# A minibinder against an Apea-like HEPN domain

The starting design is a 68-residue minibinder that sets one helix, two strands and their neighboring loops against an Apea-like HEPN domain-containing protein from Bacteroidota. Every structure here is predicted, and every verdict on binding is computed from those structures rather than measured.

Target sequence: MTSNEKNFYSQIGQISIGFSNLESQIKELIYILIKSENEFVSSILLEDNSISQNLKLLLKLSKFHEIEEEKIRGLHNSIDKIRINRNLFIHGLWSFKEDEDGLVFICEIRKVTFKKVSSGFVKYLNNFLTFKSEDFEEELLQIKNCSKIAKEIIEDIEEN

Starting binder sequence: MKLNIVIEPIGESDDSGAIARDLAAIIREKLEKHAPDAESATVRVVEGTDPEGRRQFDIEIEFDLKPQ

The predicted pose of the binder on its target:
């Protein structure tokens, strides 16, 4: 395993762990904004929720409380983008290509698409997306930025 | 055991209570789905006033938890 392959696996791992920590921070925001003496309501509200459902709930809570709505809306939008890329990175079929411009990471997406074509009605498409190390660095930076914003909101709410 | 839980807005409340009612509906749905031991559950939006005299809409949750 080359040094570049080890670095790739490390970046994917950091993205995975970082996103999980971000998910936990979103849950913490929901717990804080419920402001219940009893954690029962917070627990049932979060039961079986995806991150997408928690982000929608968090936005509703920010509107209910009239607190940090703009920052929370920004988090919602940023995490939606991060989630899409994170899902690709975690579930993708990866191969590597090395050329003069450096190491290129190829993510294969297998999907069935039904299109009318001149010779028939059905076409299967394999889509390939290409990435460089900078793309993983950018994804990780965006996760860290969202985590910083989430922490700042938590601290601001708890000071009041 | 009886539980009475009140969720009050931190900032200025929405004058119409629409957001409070939307959240109350979500809480009601979650109670029905995930809290089978919570009997006679009610989730209400209750109108009051904040310290500045503006309309405030609280979410009140009341239910009995069955003993095991």
């Amino acid at each position: 395993m080359t040094s570049n392959e080890k670095n790739f696996y490390s970046q994917i791992g950091q993205i995975s762990i970082g996103f999980s920590n971000l998910e936990s921070q979103i849950k913490e925001l929901i717990y804080i904004l419920i402001k219940s003496e009893n954690e029962f309501v917070s627990s049932i509200l979060l039961e079986d929720n995806s991150i997408s459902q928690n982000l929608k709930l968090l936005l509703k809570l920010s509107k209910f409380h009239e607190i940090e709505e703009e920052k929370i809306r920004g988090l919602h939008n940023s995490i939606d983008k991060i989630r899409i890329n994170r899902n690709l990175f975690i579930h993708g079929l990866w191969s590597f290509k090395e050329d003069e411009d450096g190491l290129v990471f190829i993510c294969e997406i297998r999907k069935v698409t039904f299109k009318k074509v001149s010779s028939g009605f059905v076409k299967y498409l394999n889509n390939f997306l290409t990435f460089k190390s900078e793309d993983f660095e950018e994804e990780l930076l965006q996760i860290k930025n969202c985590s910083k914003i989430a922490k700042e909101i938590i601290e601001d709410i708890e000071e009041n | 055991m009886k539980l009475n839980i009140v969720i009050e807005p931190i900032g200025e409340s929405d004058d119409s209570g629409a957001i409070a009612r939307d959240l109350a509906a979500i809480i009601r749905e979650k109670l029905e789905k995930h809290a089978p031991d919570a009997e006679s559950a009610t989730v209400r939006v209750v109108e009051g006033t904040d310290p500045e005299g503006r309309r405030q809409f609280d979410i009140e949750i009341e239910f009995d938890l069955k003993p095991q």

The binder's helix lays L23, I27 and L31 along a hydrophobic surface that includes target I44, L45, L61 and F64. On the same helix, D22 forms a salt bridge with target K60, while K30 hydrogen-bonds to target N49 and the backbone of target E47. The binder's strands cover target I34, F40 and V41, and the loop after the first strand makes backbone hydrogen bonds with target H65. All substitutions below are in the binder, and each round is judged against the incumbent, the best design so far.

## Round 1: E8Q, I10V and I61S

With E8Q, I10V and I61S, the design comes out far behind in the prediction. In the incumbent, loop residue E8 only grazes the target, I10 rests on target K35 and H65, and I61, in the third strand, covers target V41. The variant cannot be placed reliably. Shrinking two isoleucines may remove needed hydrophobic surface, but no single substitution can be blamed.

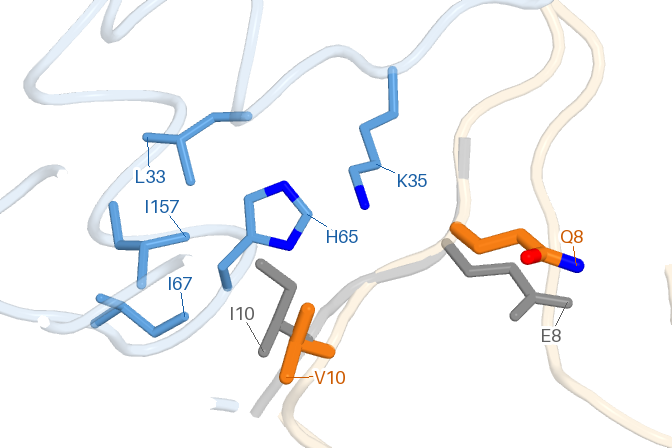
Binder substitutions I10V and E8Q near target K35, H65 and I67, with old side chains gray, new ones orange and target residues blue. Each close-up shows one of several predicted models, with close polar atoms joined by dashes; only those that persist from model to model count as bonds in the text.

## Round 2: I5E, I7L and E12D

The combination of I5E, I7L and E12D underperforms badly in silico, with no dependable binding pose. Binder I5 and I7 normally extend from the first strand toward target I34, N38, V41 and F64. A carboxylate is plausibly costly to bury on this mostly nonpolar patch, while aspartate at binder position 12 retains a negative charge that previously lay near target E66.

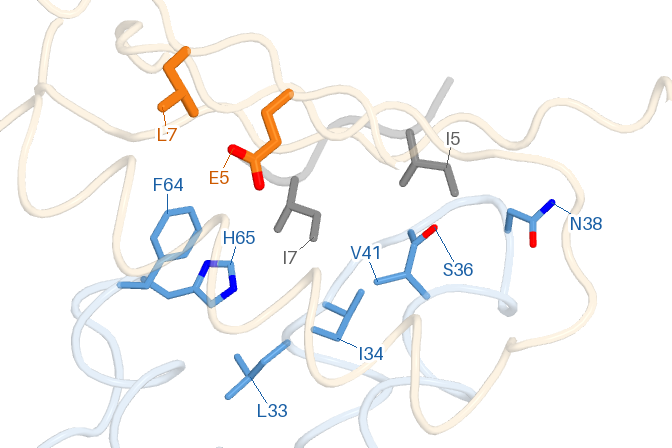
I7L and I5E, laid onto the incumbent's pose, with target I34, N38, V41 and F64.

## Round 3: P9F

P9F alone makes a much poorer predicted binder. The proline sits against target F64, and its replacement leaves the complex uncertain. Proline restricts the backbone, so it may shape the binder loop that meets target H65; phenylalanine may also be too bulky here.

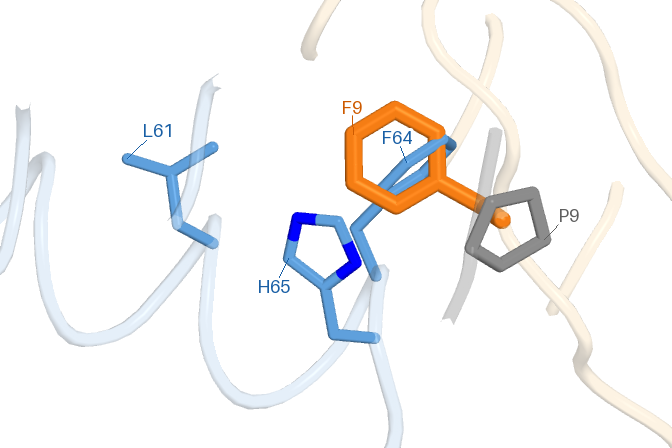
P9F, laid onto the incumbent's pose, with target L61, F64 and H65.

## Round 4: E12K

E12K comes out about level in the prediction and is not kept. It removes a like-charge pairing between the binder's loop and target E66, but the lysine only brushes target H65 and E66 and forms no salt bridge. The original repulsion apparently costs little.

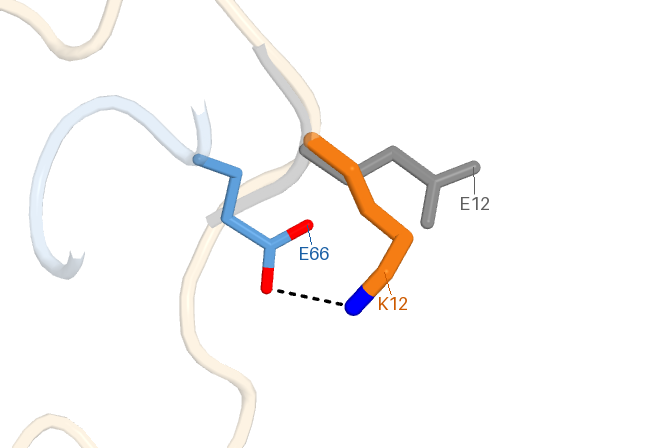
E12K beside target E66.

## Round 5: E8I, I26Y and K30F

A variant carrying E8I, I26Y and K30F is predicted to bind far more weakly. Binder E8 is peripheral, whereas helix residue I26 leans on target K60 and binder K30 bonds to target E47 and N49. Phenylalanine cannot supply those hydrogen bonds, and two new rings may crowd the helix face, though no trustworthy pose is available to confirm it.

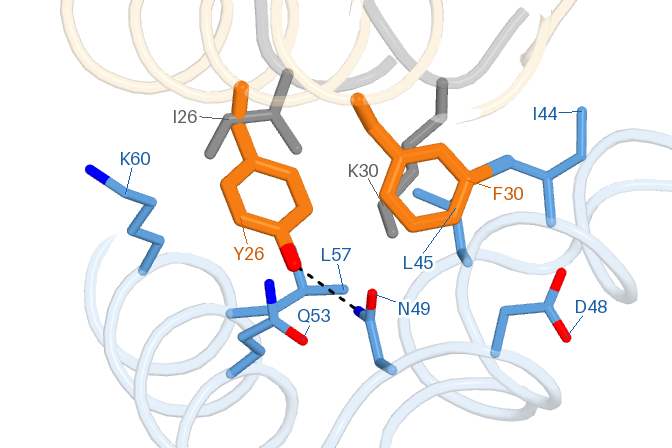
K30F and I26Y with target I44, L45, N49, L57 and K60.

## Round 6: L3M, E8D and A35S

Together, L3M, E8D and A35S fall far behind in the prediction, and the binder finds no clear placement. Its original L3 and E8 hardly reach the target, while loop residue A35 lies against target F40. A hydroxyl may suit that aromatic neighbor poorly, but such modest contacts do not explain so large a loss.

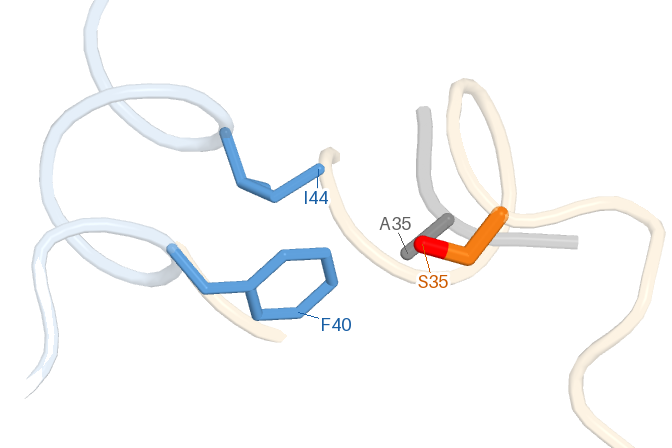
A35S near target F40 and I44.

## Round 7: D22M, L31N and A35Y

D22M, L31N and A35Y yield a far poorer predicted binder, with an unresolved interface. Methionine gives up the charge that pairs with target K60, asparagine makes the side chain facing target I44 polar, and tyrosine adds bulk where alanine meets target F40. Any of these could contribute, and the starting design remains the incumbent.

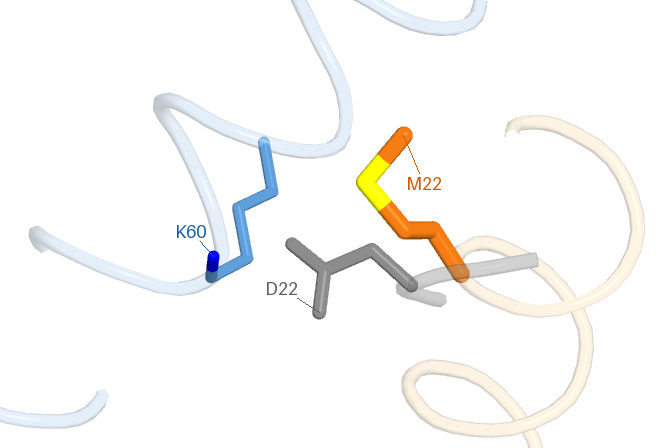
D22M, laid onto the incumbent's pose, beside target K60.

## Round 8: I5L

I5L outperforms the starting design in silico and becomes the incumbent. This strand position keeps its contact with target V41 and trades target N38 for target I34 and S36. Leucine branches farther from the backbone than isoleucine, which may fit the patch better. Elsewhere, binder L3 gains target F40 and V41, and binder S13 meets target E66, while binder A20 and L23 lose some packing. The benefit may therefore involve a broader resettling.

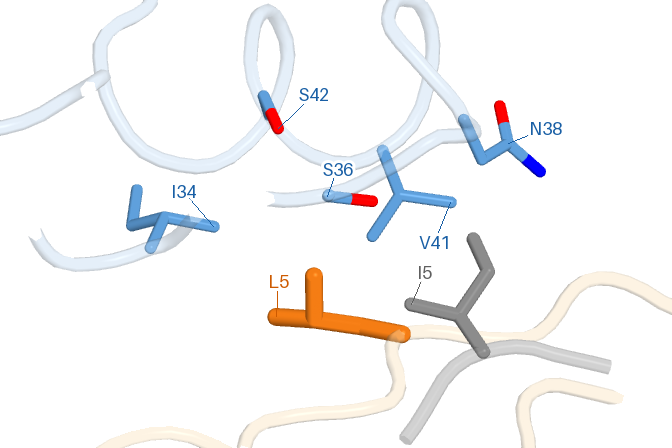
I5L among target I34, S36, N38 and V41.

## Round 9: E8N, I10L and A20M

Adding E8N, I10L and A20M gives a design predicted to bind more tightly, and all three are carried forward. Binder position 8 stays peripheral, and position 10 keeps its packing and backbone hydrogen bond with target H65. On the helix, methionine lies against target F64, which alanine scarcely reaches. Binder I7 also gains target H65, and binder L23 gains target L45 and L57. Fuller burial of the target's phenylalanine is a plausible explanation, but A20M is not tested alone.

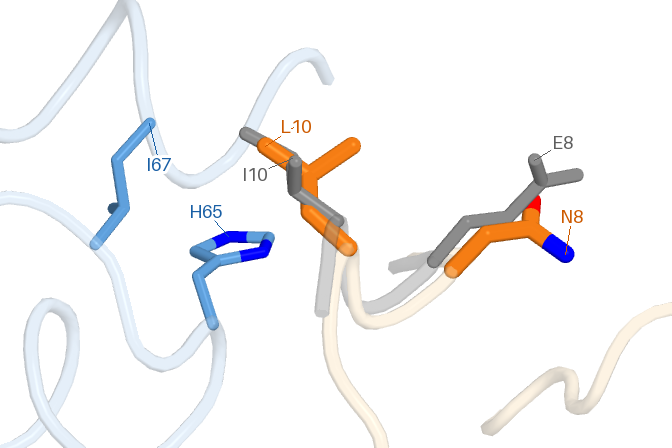
I10L and E8N near target H65 and I67.

## Round 10: P9F, G11A and S16D

The set P9F, G11A and S16D underperforms by a wide margin in silico and gives no credible complex. In the incumbent, P9 and S16 touch target F64, with the serine bonding to its backbone, and G11 pairs with the backbone of target H65. An aspartate side chain cannot donate a hydrogen bond as serine does, and alanine narrows the loop's conformational choices. Given round 3, however, P9F could account for the loss alone.

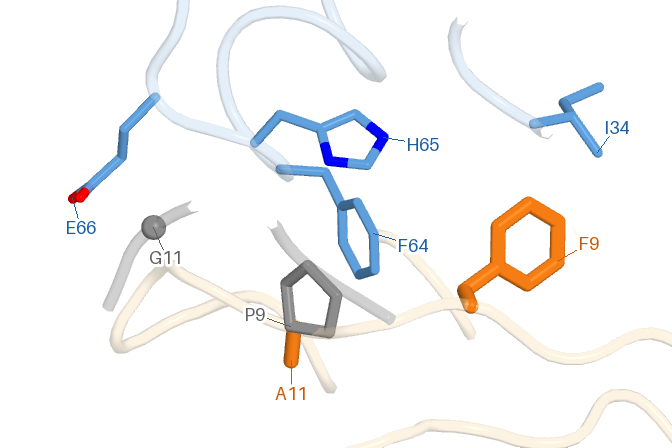
P9F and G11A, laid onto the incumbent's pose, with target F64, H65 and E66.

## Round 11: K30Q

K30Q is predicted to bind about as well as the incumbent, so lysine stays. Glutamine preserves this helix position's packing on target I44 and its hydrogen bonds to target E47 and N49. It adds contact with target L45 and a bond to the backbone of target I44, while binder L23 loses target L57. A positive charge seems dispensable here.

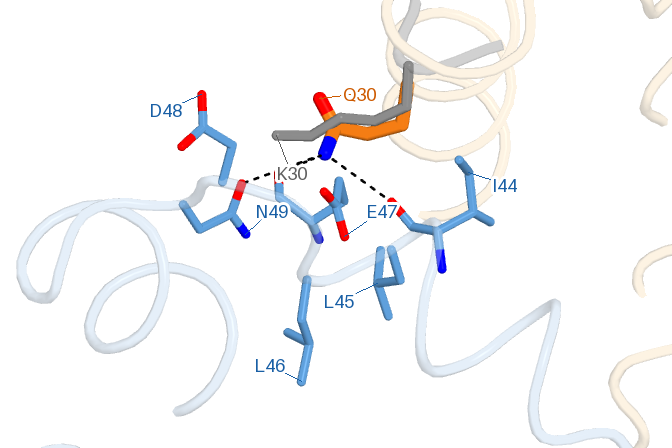
K30Q with target I44, L45, E47 and N49.

## Round 12: K30R

With K30R, the design comes out behind in the prediction. Arginine makes the same contacts as lysine with target I44, E47 and N49, so these do not explain the decline. Binder L23 does lose target L45, perhaps because the larger guanidinium group shifts the helix.

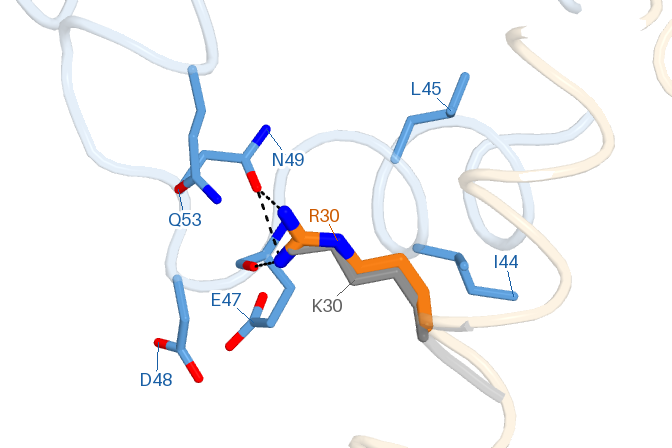
K30R with target I44, E47, N49 and Q53.

## Round 13: I19M

I19M is a much poorer predicted binder than the incumbent. The isoleucine nestles among target K60, K63 and F64, whereas the methionine variant has no well-defined pose. Both side chains are hydrophobic, suggesting that a compact, branched shape matters at this point on the helix.

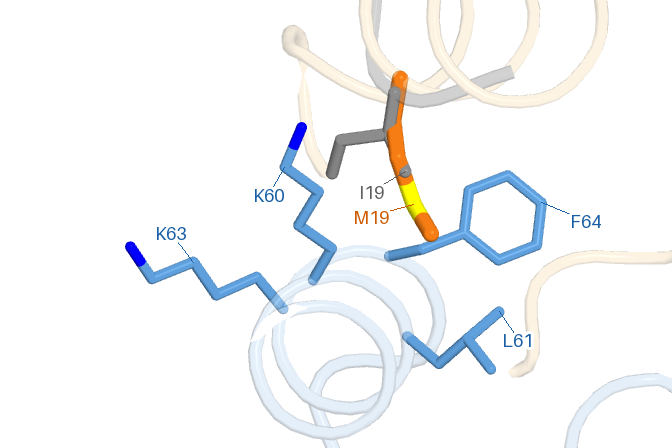
I19M among target K60, K63 and F64.

## Round 14: K30S

K30S is predicted to bind much more weakly. Serine touches target I44 and bonds to its backbone, but the links to target E47 and N49 disappear, as does the bond from binder S16 to target F64. Taken with glutamine and arginine, this suggests that reaching the target's loop is important, though not sufficient.

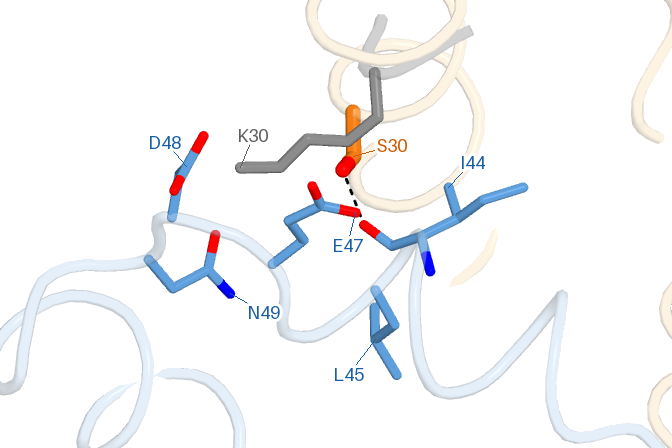
K30S with target I44, E47 and N49.

## Round 15: I27Y

I27Y comes out ahead in the prediction and joins the incumbent. Where isoleucine touches only target L45, tyrosine spans target V41, I44 and L45 and hydrogen-bonds to the backbone of target V41. A broad ring tipped with a hydroxyl probably suits this hydrophobic helix surface with its accessible backbone. Meanwhile, binder K33 gains a salt bridge with target D48, and binder I61 leaves target V41.

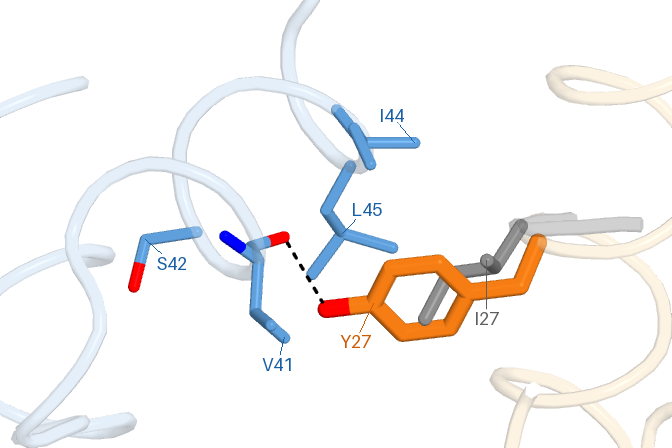
I27Y beside target V41, S42, I44 and L45.

## Round 16: P9K, Y27L and K30E

Combining P9K, Y27L and K30E produces a design that greatly underperforms in silico and cannot be positioned with confidence. It gives up the proline against target F64 and the tyrosine bonded to target V41, and introduces a negative charge at the position facing target E47 and D48. Each is plausibly harmful, but their effects cannot be separated.

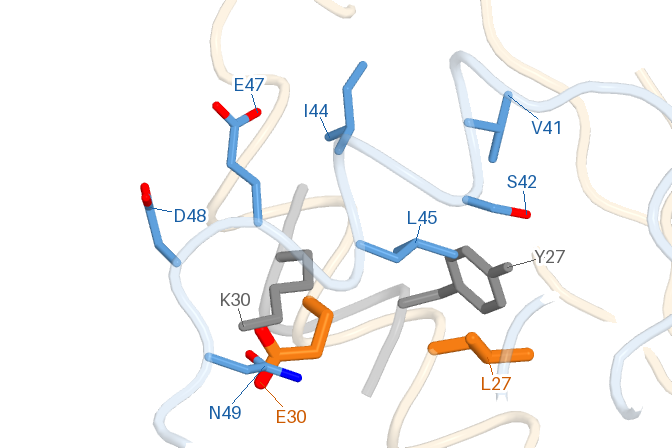
Y27L and K30E with target V41, I44, L45, E47 and D48.

## What this target wants from a binder

The best design is that of round 15, carrying I5L, E8N, I10L, A20M and I27Y. It is a far better predicted binder than the start, with a confidently modelled interface.

Final binder sequence: MKLNLVINPLGESDDSGAIMRDLAAIYREKLEKHAPDAESATVRVVEGTDPEGRRQFDIEIEFDLKPQ

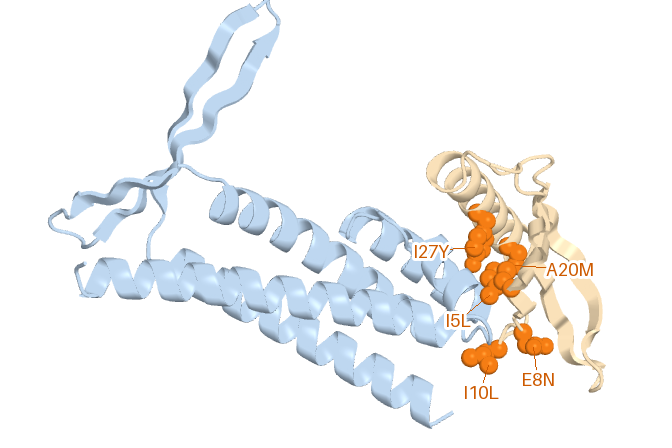
The final complex, with the target pale blue, the binder pale orange and side chains that differ from the start as orange spheres.

The predictions favor covering two hydrophobic areas. Around target I34, V41, I44 and L45, they prefer leucine at binder position 5 and tyrosine at 27, where a ring can both pack and hydrogen-bond. Around target F64, they favor binder proline at 9 and isoleucine at 19, with methionine at 20 supported only as part of a group.

Polar contacts border these areas. The favored design keeps its loop backbone bonded to target H65 and E66, and its salt bridges to target K60 and D48. Binder position 30 does best with lysine or glutamine, donors long enough to reach target E47 and N49, while position 12 tolerates either charge.

The predictions argue against phenylalanine at binder position 9, methionine at 19, and serine or arginine at 30. More tentatively, since the evidence comes from combined substitutions, they discourage polar or charged replacements for the binder's hydrophobic contact residues.